# Designing a minibinder for microsporidian L27

The target is the 60S ribosomal protein L27 from Microsporidia.

Target sequence: MLFEENTIVVVLKGRFAGKKGIVVSVSEDKNRYTVIGIEKMPKPVKEDMNEKLKQKFLKMKTFIKTYNGGHILATRFKSDIKLSGIDFAKLTSAEERKKVSELVKNTFDNAIKQKKSPWLFSKLKI

Starting binder: SNSEEKAFMEMEDVLVKLAKKSPKIRKELKKYASQPEVIFEILLQQGVPEEYVEIIRKDPELAKDLERLIRMILALLSQ

In silico complex, binder last:
Amino acid sequence: MLFEENTIVVVLKGRFAGKKGIVVSVSEDKNRYTVIGIEKMPKPVKEDMNEKLKQKFLKMKTFIKTYNGGHILATRFKSDIKLSGIDFAKLTSAEERKKVSELVKNTFDNAIKQKKSPWLFSKLKI
Amino acid sequence: SNSEEKAFMEMEDVLVKLAKKSPKIRKELKKYASQPEVIFEILLQQGVPEEYVEIIRKDPELAKDLERLIRMILALLSQ
Repeated sequence: MLFEENTIVVVLKGRFAGKKGIVVSVSEDKNRYTVIGIEKMPKPVKEDMNEKLKQKFLKMKTFIKTYNGGHILATRFKSDIKLSGIDFAKLTSAEERKKVSELVKNTFDNAIKQKKSPWLFSKLKI
Repeated sequence: SNSEEKAFMEMEDVLVKLAKKSPKIRKELKKYASQPEVIFEILLQQGVPEEYVEIIRKDPELAKDLERLIRMILALLSQ
């Protein structure tokens, strides 16, 4: 199996084509891969920006989606980002999805601050 | 490692810019995607630091990842 947990991948098809993410779950039959990824990166802020614009630029948007293995490209890069305590199988309600999405966003924000996984957080400028 | 990822990021930026310029360049990149020394020469001409190219050159698995990156860029631009 080329795709294991913590593998950094690029989405090839669908809404998030061209976006990067991390495999966080692999199905038992190894055909389905749950990916957490970055839809929109925070933008650099400048000293002359008002506070409302600064907050808009600092917002990161993430996604959580399950893909067939042929719809993502595996890389050799592995994430050292840990997402312990998150059960992606319990995303059955909008409240649970919102809660998990906030945890993912916070984890990625911290990883950026710690300068972890720089390729994951670089935008493919297609 | 972080240095490998940074080299990959720089090459990614250059390859995307090249591929966007014209269909002729996309055809050239597709032709040479599996020939890493040709790709390295192109990247050096585009200003990628030699130390980044050497990181990829020394690791055949990264060279394979570079080929996959090129093919991914071309596939995404054809959508």

Every verdict on binding comes from a computed assessment of a predicted structure, so neither structures nor outcomes are measured.

## Variant 1

How does R68→K, in the binder's helix 5, compare with the starting design?

Prediction: The modelled interaction gets stronger. Arginine and lysine are both positive and both rest against target L73, so the contacts do not explain the gain. R68→K becomes part of the baseline.

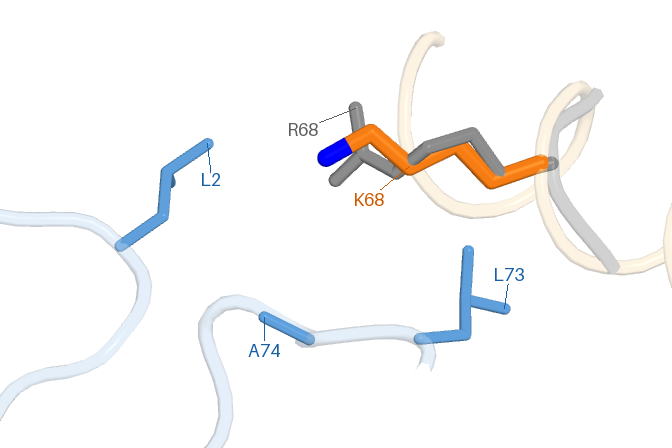
R68→K near target L73 and A74, with the old side chain gray, the new one orange and target residues blue. These views use one predicted model apiece and draw its polar contacts as dashes; the text follows the consensus of the predictions, so the two can differ.

## Variant 2

What does E12→N do in helix 1?

Prediction: The variant ranks far worse and is dropped. Binder E12 forms a salt bridge with target K20, hydrogen-bonds to target W119 and lies against target L124. With asparagine, the binder has no reliable placement, probably because this shorter, neutral residue lacks the necessary reach and charge.

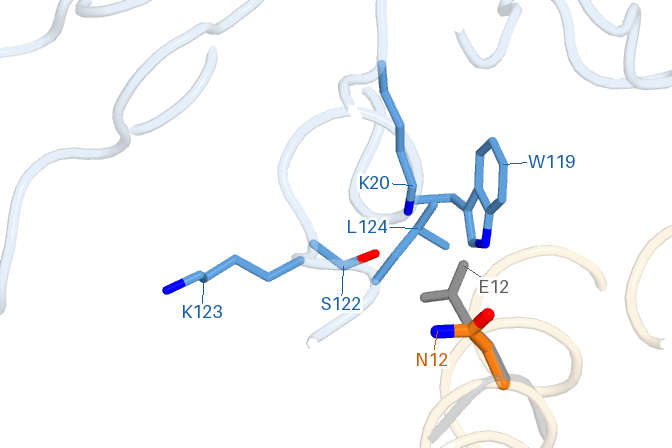
E12→N beside target K20, W119 and L124.

## Variant 3

How does E12→L + L62→R, spanning helices 1 and 5, fare?

Prediction: The modelled interaction is much weaker, so the baseline stands. Leucine cannot supply glutamate's polar bonds to target K20 and W119, while arginine puts a charge where binder L62 meets target R76 and F77. Either could account for the uncertain docking.

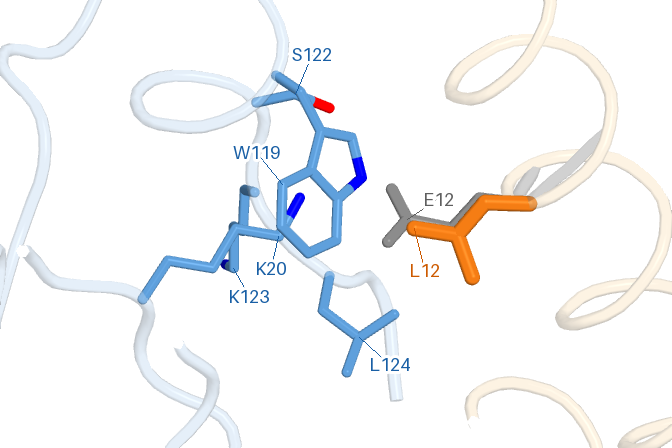
E12→L, laid onto the earlier design's pose, near target K20, W119 and L124.

## Variant 4

What happens with N2→S + E12→L, both in helix 1?

Prediction: This pair ranks far below the baseline and is discarded. Binder N2 ordinarily touches target P118, but the new contacts cannot be trusted. Losing E12, common to variants 2 to 4, is the likelier cause, though serine may contribute.

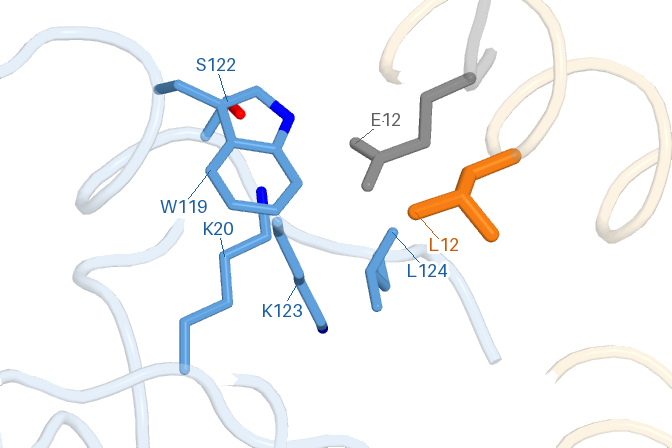
E12→L among target K20, W119 and L124.

## Variant 5

Where does M9→H + D13→W, also in helix 1, rank?

Prediction: Far worse, and neither change is kept. Binder M9 nestles against target P118, W119 and S122, whereas D13 only grazes target K125. No dependable arrangement emerges afterward. Histidine may fit less well than flexible, nonpolar methionine, or tryptophan may be too bulky.

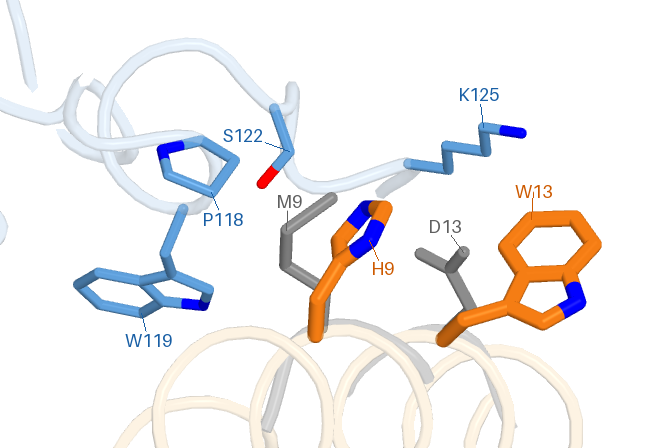
M9→H + D13→W with target P118, W119, S122 and K125.

## Variant 6

What follows from L62→A in helix 5?

Prediction: The modelled interaction weakens sharply, so leucine stays. It sits against target R76 and F77, and alanine leaves the binder's position unresolved. A methyl group is probably too small to cover the aromatic ring and the arginine's hydrocarbon stem.

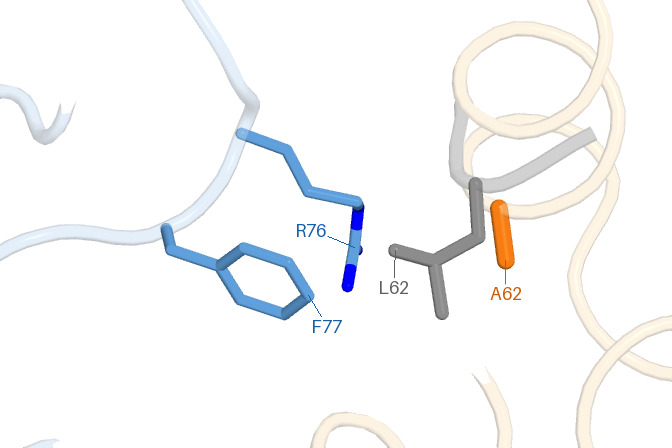
L62→A next to target R76 and F77.

## Variant 7

How does M9→T + L76→N, in helices 1 and 5, affect the design?

Prediction: It ranks much worse and is set aside. Binder L76 ordinarily contacts target A17, G18 and I126, while M9 covers target P118 and W119. Polar replacements plausibly suit these largely nonpolar patches poorly, but the complex is uncertain and the two effects cannot be separated.

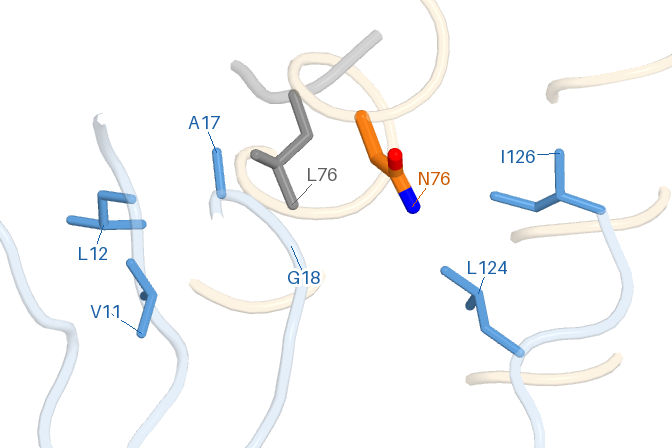
L76→N near target L12, A17, G18 and I126.

## Variant 8

What about N2→Q + L76→Y, near opposite ends of the binder?

Prediction: A far weaker modelled interaction leaves the baseline in place. Both side chains grow, one beside target P118 and the other beside target A17, G18 and I126. Tyrosine may crowd leucine's spot, although with no credible docking, glutamine cannot be cleared.

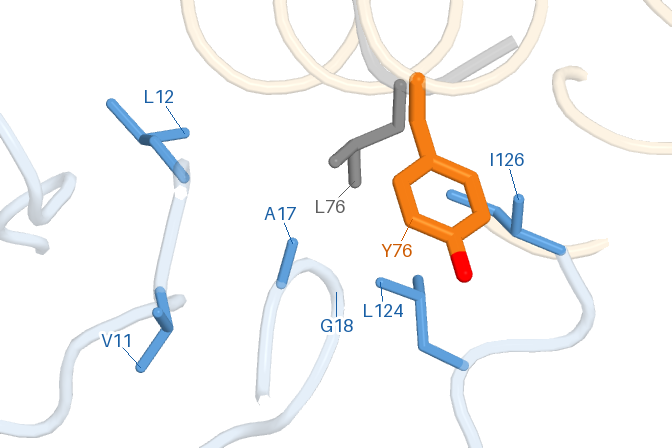
L76→Y near target L12, A17, G18 and I126.

## Variant 9

What is the effect of N2→D at the start of helix 1?

Prediction: The design ranks worse, and asparagine is retained. Aspartate loses the contact with target P118 and finds no lasting partner. Since the two residues are similar in size, the new charge or the lost amide may be responsible.

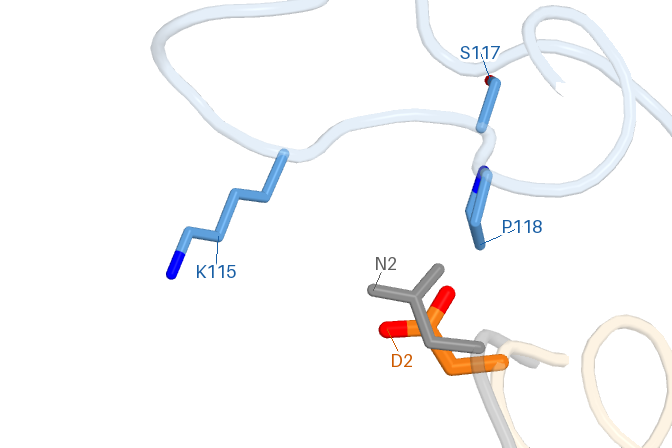
N2→D with target K115, S117 and P118.

## Variant 10

How does the design respond to E4→S in helix 1?

Prediction: The modelled interaction gets weaker, so E4 stays. This glutamate only brushes target R76 and F77, yet serine makes the docking unreliable. Such light contact explains little, though longer-range attraction to R76 may matter.

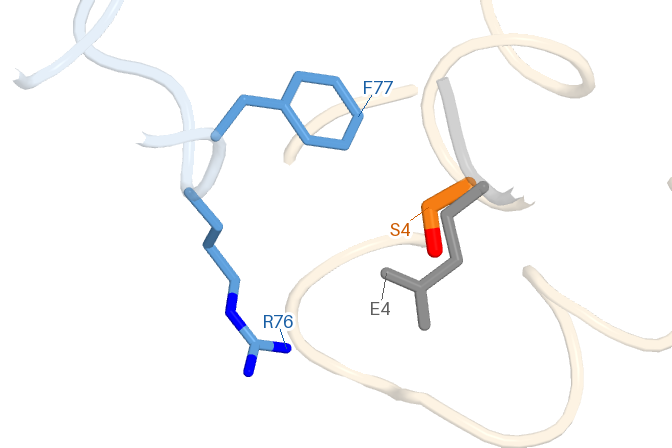
E4→S beside target R76 and F77.

## Variant 11

What does the helix 1 charge reversal D13→K do?

Prediction: The ranking is essentially unchanged, as is the baseline. Aspartate hardly reaches target K125, and lysine has no consistent partner, suggesting that the position contributes little here. Elsewhere, binder I73 gains contact with target I126 without evident benefit.

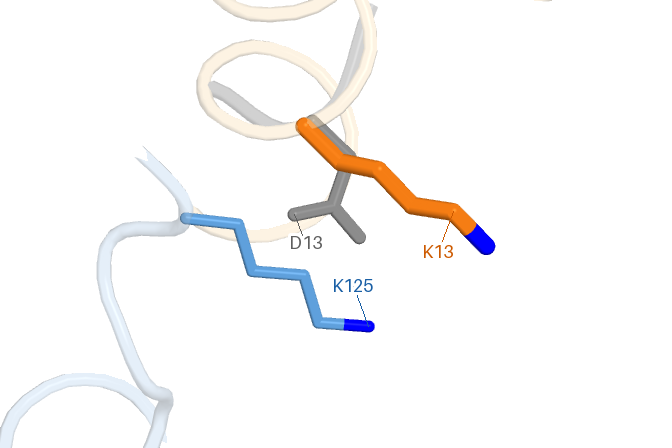
D13→K near target K125.

## Variant 12

Where does E12→K + K68→A, in helices 1 and 5, place the design?

Prediction: It ranks far worse and is not adopted. Lysine at position 12 would face target K20, likely turning attraction into repulsion, while alanine shortens the side chain touching target L73. The new geometry is uncertain, but variant 2 suggests that losing E12 could suffice.

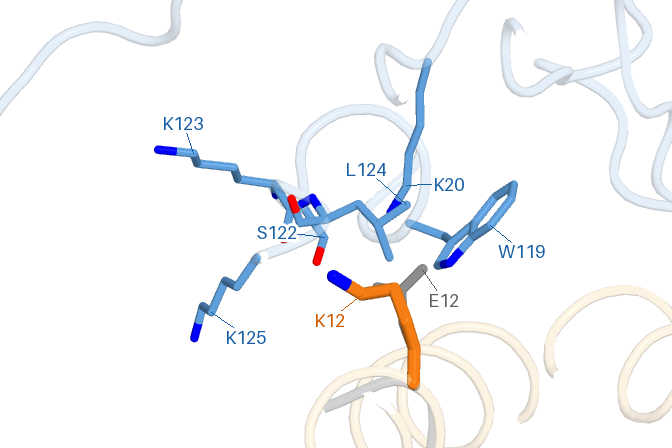
E12→K, laid onto the earlier design's pose, near target K20, W119 and L124.

## Variant 13

What comes of E5→S in helix 1?

Prediction: The modelled interaction becomes much weaker, and glutamate is kept. Binder E5 lies along target F77, S117, P118 and W119 and hydrogen-bonds to the W119 backbone. Serine yields no convincing complex, presumably because it cannot span this patch.

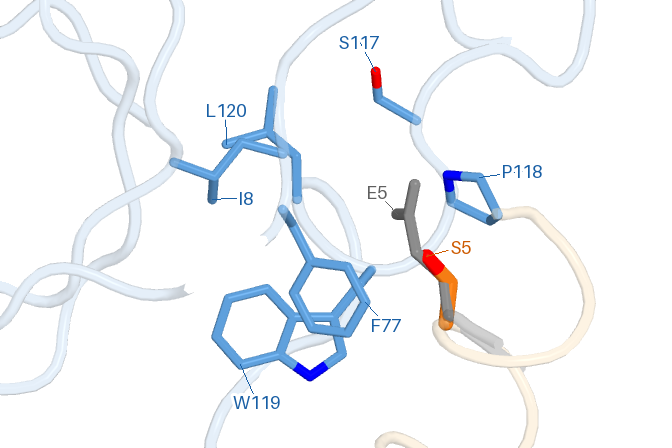
E5→S among target F77, S117, P118 and W119.

## Variant 14

How does E61→R in helix 5 compare with the baseline?

Prediction: The two rank about level, so the baseline remains. Glutamate skims target R76, whereas arginine presses against it and brings like charges together. Added contact, including that of binder I73 with target I126, may offset the repulsion.

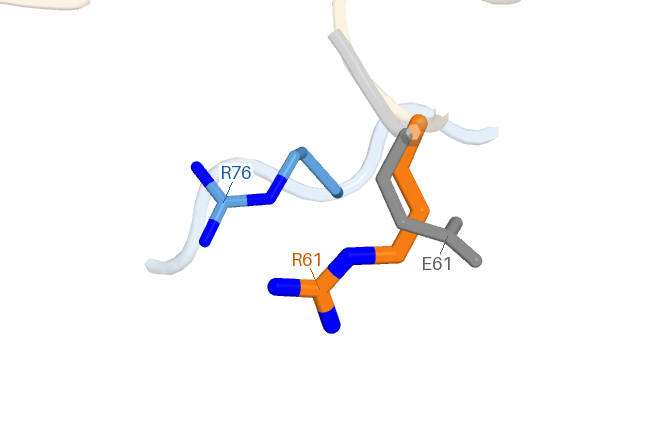
E61→R beside target R76.

## Variant 15

What results from V16→R in helix 1?

Prediction: The variant ranks much worse and is dropped. Valine makes a nonpolar contact with target I126, and with arginine the binder cannot be placed reliably. A long, charged side chain seems a poor match for this hydrophobic spot.

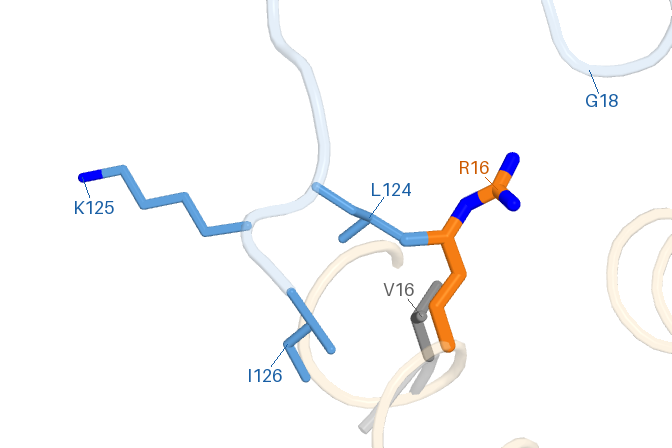
V16→R near target L124, K125 and I126.

## Variant 16

What does E61→A + M72→A do in helix 5?

Prediction: The modelled interaction gets much stronger, and both changes enter the baseline. Binder A61 settles against target R76, which glutamate only grazes. Binder M72 contacts target V10, L12, L73 and L124, whereas A72 just brushes L12 and L73.

Contacts also appear elsewhere: binder D13 forms a salt bridge with target K125, binder K20 meets target I126, and binder L76 reaches target L12. Smaller side chains may let the helices seat more closely, but neither change can be credited alone.

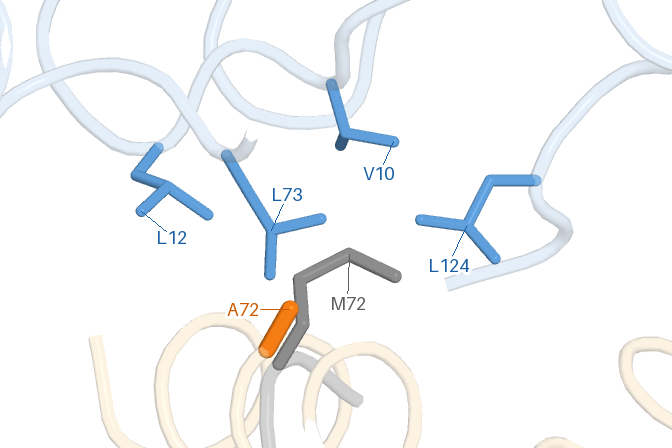
M72→A with target V10, L12, L73 and L124.

## Variant 17

How does A61→L in helix 5 fare?

Prediction: The modelled interaction holds about steady, and alanine stays. Both residues touch target R76, so leucine's extra bulk appears tolerated, although the baseline's salt bridge between binder E4 and target R76 is lost.

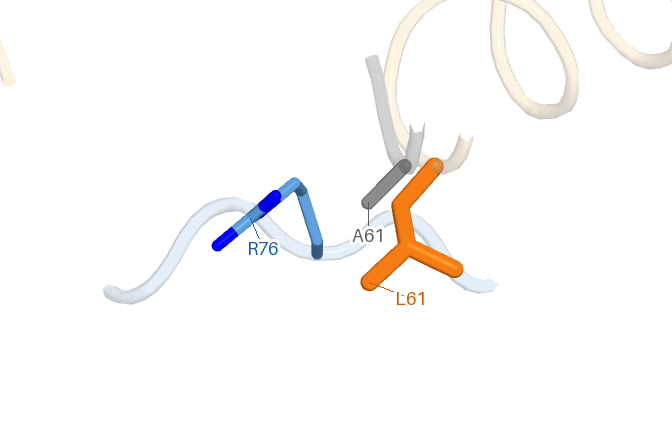
A61→L beside target R76.

## Variant 18

What happens with E5→D in helix 1?

Prediction: It ranks far worse and is not carried forward. Aspartate keeps the contacts with target P118 and W119, including the backbone hydrogen bond, but loses target F77 and S117. With charge preserved, reach appears to matter, as variant 13 also suggests.

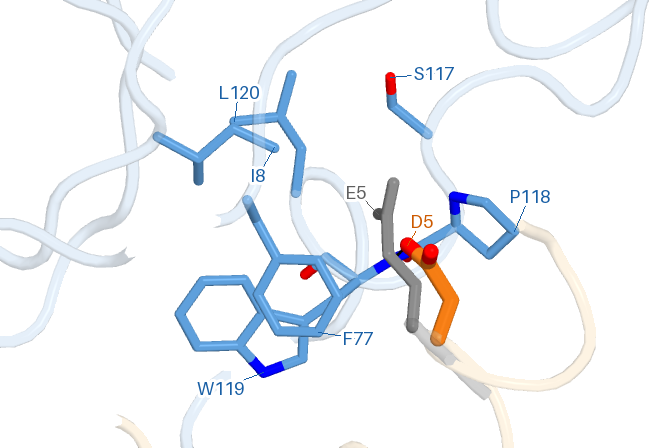
E5→D among target F77, S117, P118 and W119.

## The final design

The best design carries R68→K + E61→A + M72→A. It ranks far better than the start, and its interface is predicted with confidence.

Final sequence: SNSEEKAFMEMEDVLVKLAKKSPKIRKELKKYASQPEVIFEILLQQGVPEEYVEIIRKDPALAKDLEKLIRAILALLSQ

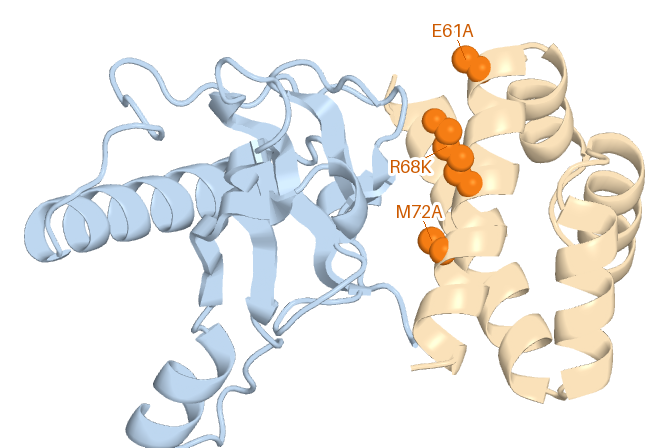
The final complex, with the target pale blue, the binder pale orange and side chains that differ from the start as orange spheres.

## What this target wants from a binder

On helix 1, the predictions favor glutamate at position 5, long enough to span target F77 and S117 to W119, and at position 12, pairing with target K20 and W119. They also favor nonpolar V16 against target I126 and L62 against target R76 and F77. Nonpolar M9 and L76 look useful, though that evidence comes only from paired changes. Replacing binder N2 or E4 carries a smaller predicted cost.

On helix 5, the predictions prefer lysine to arginine at 68 and favor alanines at 61 and 72 together, with 61 accepting varied side chains. They argue against shortening E5 or L62, replacing E12 with a neutral or positive residue, and putting a long, charged side chain at 16.